Researcher: How does a small helical binder cover a patch of leucines, methionine and aromatic rings while also satisfying the charges and tyrosine hydroxyls among them? The target is the cell fate regulator YlbF from Abyssicoccus albus.

Its sequence is: MIQTELKLYDELDRLTMMLIHTDEFNHYIQSKNALKLDESYQTLYEDFIEMKEHVNEVMRFGHYHPDYKTVMKEARQMRKTLTQHPAYVEYKESEIEFYNLLDMTMVELTRSVTDAIEVETNNPFYEGRLSGHSCNTDGQCGCS

The starting 63-residue minibinder is: MSEAKRKLARGFISILRLLQYVDGGSSRSTRKVVETMIRVLEEVADDDPEIEEAIEFLRRFLQ

Modelled complex:
């Protein structure tokens, strides 16, 4: 066991130790690191940051700037190219998969707590079910 | 009052610690998870001081 991994285990409980051994977690970490090391992506990113500085300059002078429309179009195209880069796409897909796993884990954990509360209170009906509810505007809302 | 509710709060804090280690704690995805944790704990808090303290901790993280 490597030293960094041992320190992590000292600070985490059993649940989070299970999470770090999942394919979803490891793919997320690997793709995140691969993105950081991808030279073509990082070059595009640096170019995009420079373009955003040009956008800010053009926006300061507004529509009086003769290149306003072109700069805005170029910035949008560079952003599209950046977000379509294969390393970025894989990173975002792995992020979605990992965070879906987290959501399911929280749902399962919450469900086990809700069932335990009903037993302890001797209350057979619990209308405040927590499976997937993340909206505060409607008690029946299933939005996330 | 319920030990199950306290275990839920501890599990949520452990998940947050993992996310802080992985993402540094500032990612949009991490913030959405923390917002969900808060909403869940608020539904089961039932004035338990330990649960309220966990909620406050999670809210400070979002600030």

Modeller: Every structure and binding outcome here comes from computation rather than experiment. The binder's first helix lays L8, F12, I15, L18, L19 and V22 along the target's helices, while its D23 makes polar contacts. Its second helix covers target Y99, M106 and T110.

Researcher: The first trial mutates the binder from E to A at position 43 and F to E at position 57. Which way does binding move?

Modeller: It is predicted to deteriorate sharply, leaving no reliable pose. Neither original residue steadily touches the target, so contacts don't explain this. A charge replacing F57 might disturb the binder's fold, but the mutations aren't separated.

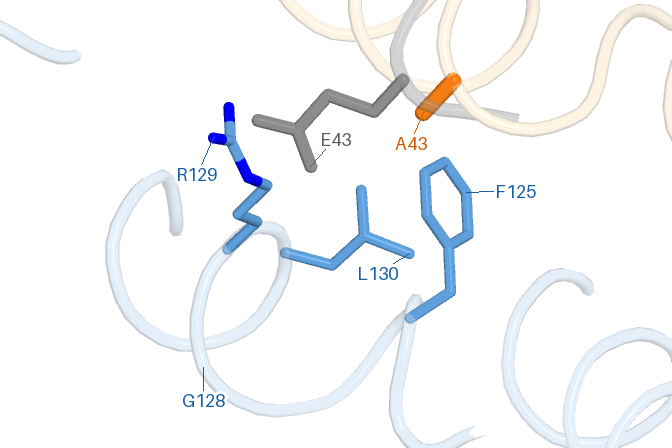
E to A at position 43 near target F125, R129 and L130, with the old side chain gray, the new one orange and target residues blue. Throughout, dashed lines are the polar contacts of just the one model drawn; the text counts only contacts that most of the models share.

Researcher: What affinity change is expected from V to L at position 33?

Modeller: A predicted increase, making this the current lead. On helix 2, valine rests against target Y99 and M106; leucine keeps M106 and trades Y99 for L102. Its extra length plausibly reaches further into the hydrophobic patch. Binder S27 also gains a hydrogen bond to target Y99.

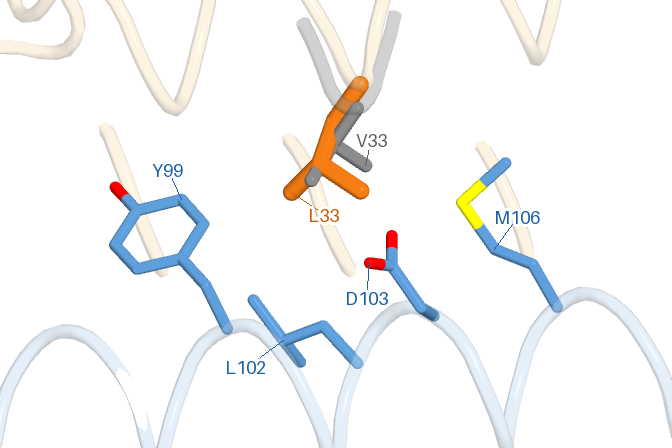
V to L at position 33, with target Y99, L102, D103 and M106.

Researcher: After L to W at position 18, how well does it bind?

Modeller: Far less well, by prediction. This helix 1 leucine nestles against target L19, I20 and F25, whereas the variant has no dependable placement. Tryptophan may be too bulky for that space.

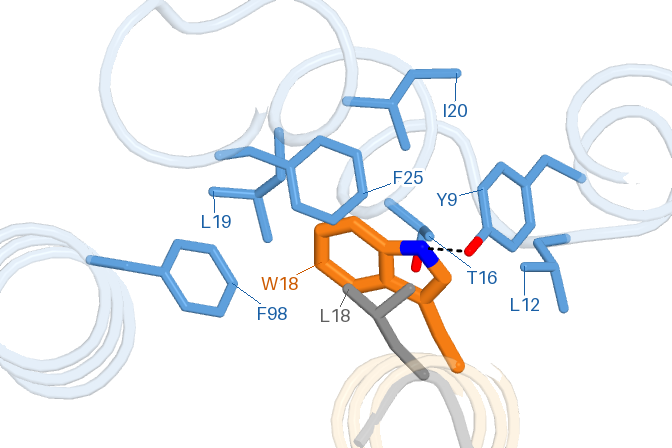
L to W at position 18, with target L19, I20, F25 and F98.

Researcher: Is L to F at position 8 an upgrade over the current lead?

Modeller: No, it's a large predicted downgrade. Leucine, early in helix 1, meets target L109, T110 and V113, and with phenylalanine the pose becomes uncertain. Both are hydrophobic, so shape or size probably matters.

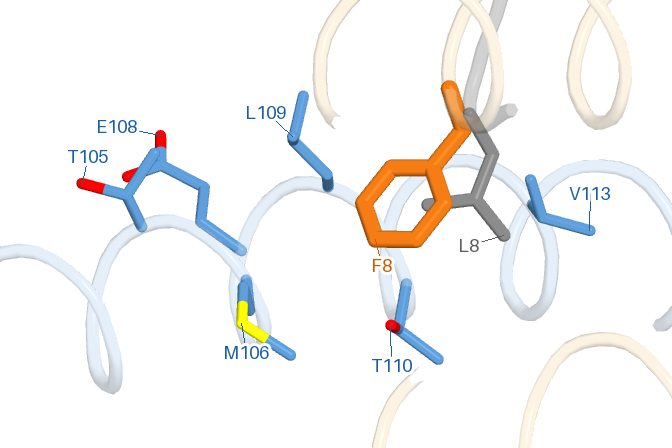
L to F at position 8, overlaid on the earlier pose, with target L109, T110 and V113.

Researcher: How does F to W at position 12 compare?

Modeller: It is expected to underperform the current lead badly. Phenylalanine lies against target M106 and L109, and no convincing complex emerges with tryptophan. Being aromatic is apparently not enough.

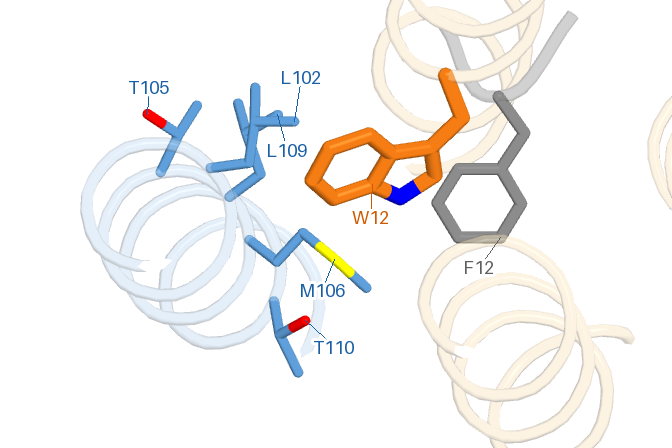
F to W at position 12, with target L102, M106 and L109.

Researcher: Which direction does binding take with L to Q at position 18?

Modeller: Steeply downward in the prediction, with no trustworthy pose. Glutamine would bring a polar amide to target L19, I20 and F25, whose side chains cannot hydrogen-bond with it. Together with tryptophan, this suggests a need for moderate size and nonpolar character.

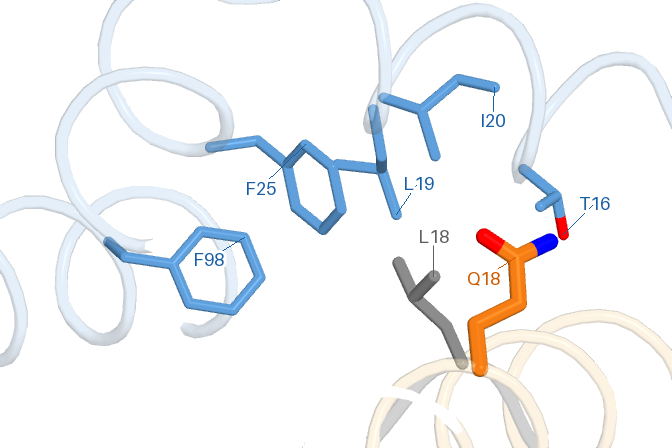
L to Q at position 18, overlaid on the earlier pose, with target L19, I20 and F25.

Researcher: What happens to affinity with F to M at position 12 and T to V at position 30?

Modeller: A large decrease is expected, and the binder's placement is unresolved. The mutations remove both the ring lying on target M106 and L109 and the hydroxyl of a threonine that hydrogen-bonds to target Y99. Either could contribute.

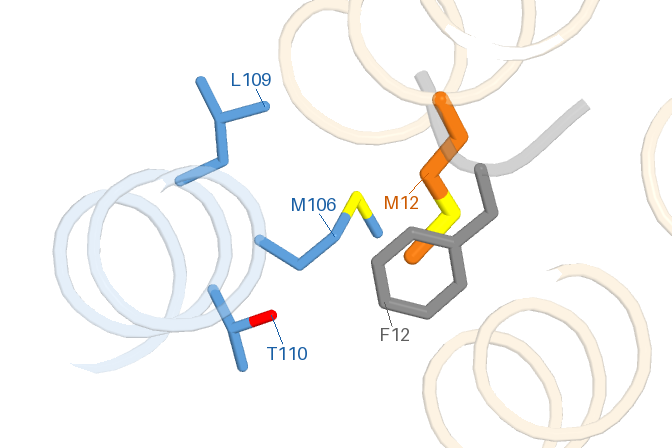
F to M at position 12, with target M106, L109 and T110.

Researcher: How well does it bind after S to M at position 29 and V to N at position 40?

Modeller: About as well as before, by prediction, so neither is kept. On helix 2, methionine extends serine's contact with target Y99 to E95 and I96. Asparagine preserves valine's contact with target T110 and adds a hydrogen bond. The cost of stripping water from polar groups may offset these additions.

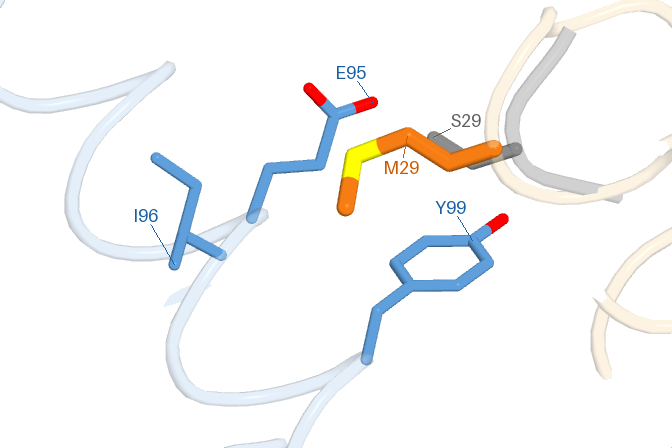
S to M at position 29, with target E95, I96 and Y99.

Researcher: Is D to Y at position 23 an upgrade?

Modeller: No, it's modelled as a severe downgrade. In the current lead, this aspartate hydrogen-bonds to target Y28; the variant cannot be placed with confidence. A small acid probably suits this spot near target K32 better than a large neutral ring.

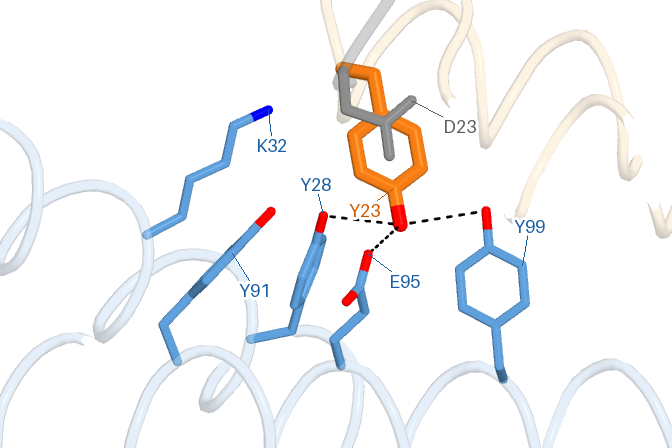
D to Y at position 23, with target Y28, K32, E95 and Y99.

Researcher: How does L to H at position 8 measure up?

Modeller: Its predicted binding falls far short of the current lead's. Leucine's fit against target L109, T110 and V113 gives way to an uncertain pose. Histidine and phenylalanine differ in polarity but share a flat ring, which may fit poorly here.

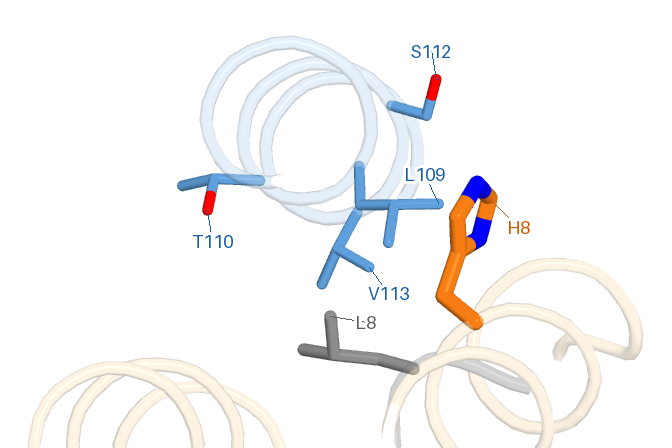
L to H at position 8, with target L109, T110, S112 and V113.

Researcher: Does D to G at position 47 shift binding either way?

Modeller: No real shift is predicted, and aspartate stays. This loop position has no lasting contact with the target as either residue, which probably explains the indifference.

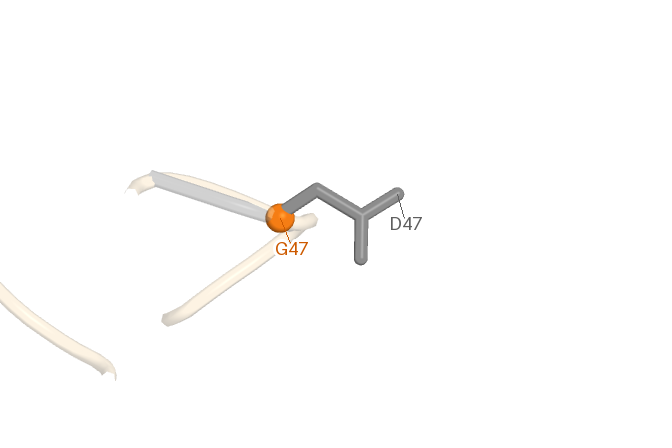
D to G at position 47, with the old binder overlaid on the new pose and no target residue near enough to draw.

Researcher: What is the expected affinity change for T to A at position 30?

Modeller: A computed increase, so alanine joins L33 in the current lead. Threonine's hydrogen bond to target Y99 becomes simple packing against that residue. Binder I15 gains contact with target T105, and binder L18 takes over target F98 from binder L19. The smaller side chain may let the helices settle more comfortably.

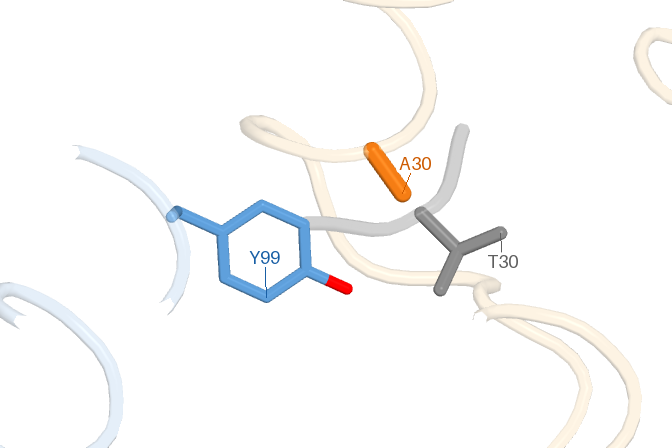
T to A at position 30, with target Y99.

Researcher: After L to F at position 8 and G to D at position 11, how well does it bind?

Modeller: Much less well, the prediction says, with no credible pose. Leucine's packing on target L109, T110 and V113 is disturbed again, and a charge arrives where glycine only grazes target L15 and L109. Phenylalanine alone is damaging in the earlier trial, so aspartate's share is unknown.

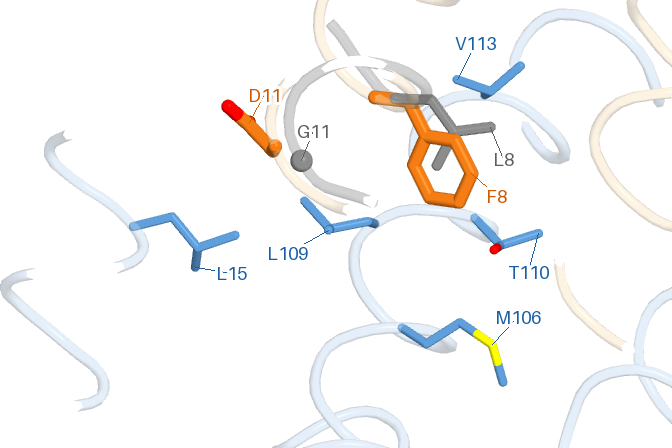
L to F at position 8 and G to D at position 11, overlaid on the earlier pose, with target L15, L109 and V113.

Researcher: Is R to E at position 10 an upgrade?

Modeller: No, it's a predicted sideways move and isn't carried forward. On helix 1, arginine has no consistent target partner, and glutamate merely brushes target L12. Binder I15 and L18 lose their respective contacts with target T105 and F98, apparently at little cost.

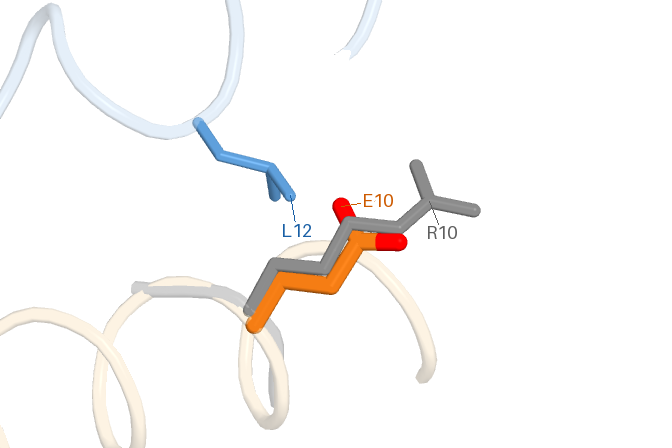
R to E at position 10, with target L12.

Researcher: How does L to Q at position 18 fare now that the binder carries A30?

Modeller: It is again expected to underperform by a wide margin. Leucine now sits against target L19, F25 and F98, and the variant has no clear docking arrangement. These surroundings probably remain too oily for an amide.

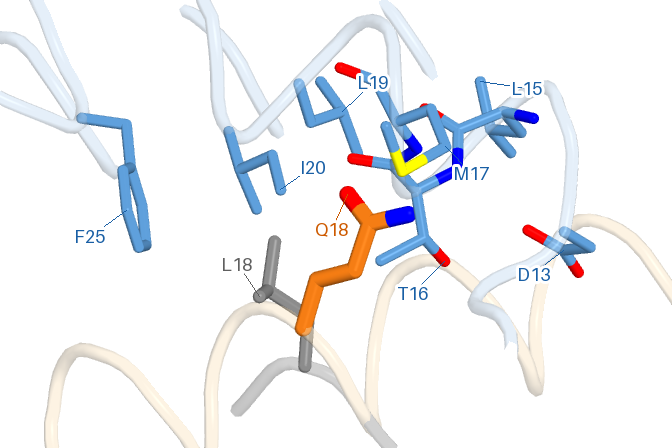
L to Q at position 18, overlaid on the earlier pose, with target T16, L19, I20 and F25.

Researcher: Which way does binding go with S to N at position 27 and S to K at position 29?

Modeller: Upward: predicted binding improves, and both are kept. In the loop, S27 only skims target E95 and Y99, whereas asparagine hydrogen-bonds to E95 and rests on Y99. Lysine retains position 29's contact with target Y99 and reaches E95, where opposite charges may help, although no salt bridge is modelled. Binder S14 and D23 also gain packing against target L15 and Y28, respectively. Neither mutation can take sole credit.

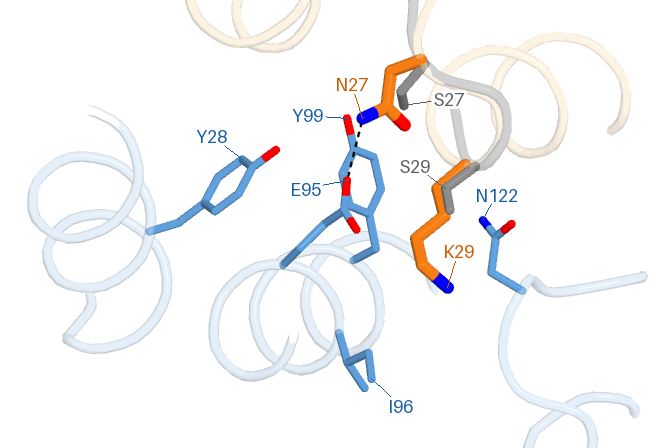
S to N at position 27 and S to K at position 29, with target Y28, E95, I96 and Y99.

Researcher: Which design is best overall?

Modeller: The one carrying N27, K29, A30 and L33, which has a confidently modelled interface and far better predicted binding than the start.

Its sequence is: MSEAKRKLARGFISILRLLQYVDGGSNRKARKLVETMIRVLEEVADDDPEIEEAIEFLRRFLQ

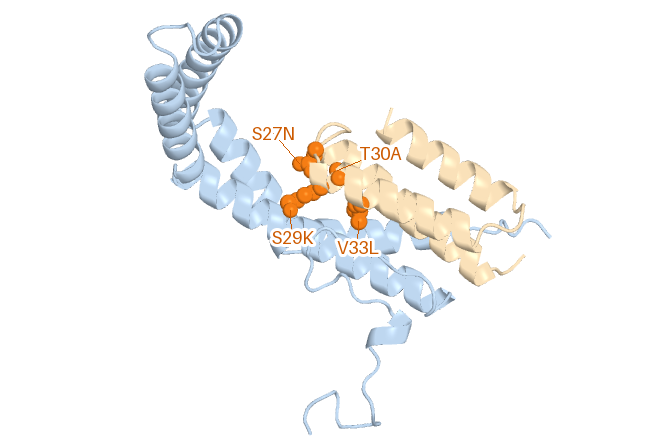
The final complex, with the target pale blue, the binder pale orange and side chains that differ from the start as orange spheres.

Researcher: What does this target want from a binder?

Modeller: The predictions favor a closely fitted hydrophobic face: leucine at binder positions 8 and 18, phenylalanine at 12, and leucine at 33 reaching target L102 and M106. Binder I15, L19, V22 and M37 add packing, though no trial varies them. Around target Y28, K32, E95 and Y99, they favor aspartate at 23, a small alanine at 30, and asparagine at 27 together with lysine at 29. They argue against rings at 8, tryptophan at 12 or 18, glutamine at 18 and tyrosine at 23, and against assuming that an extra hydrogen bond means a better design.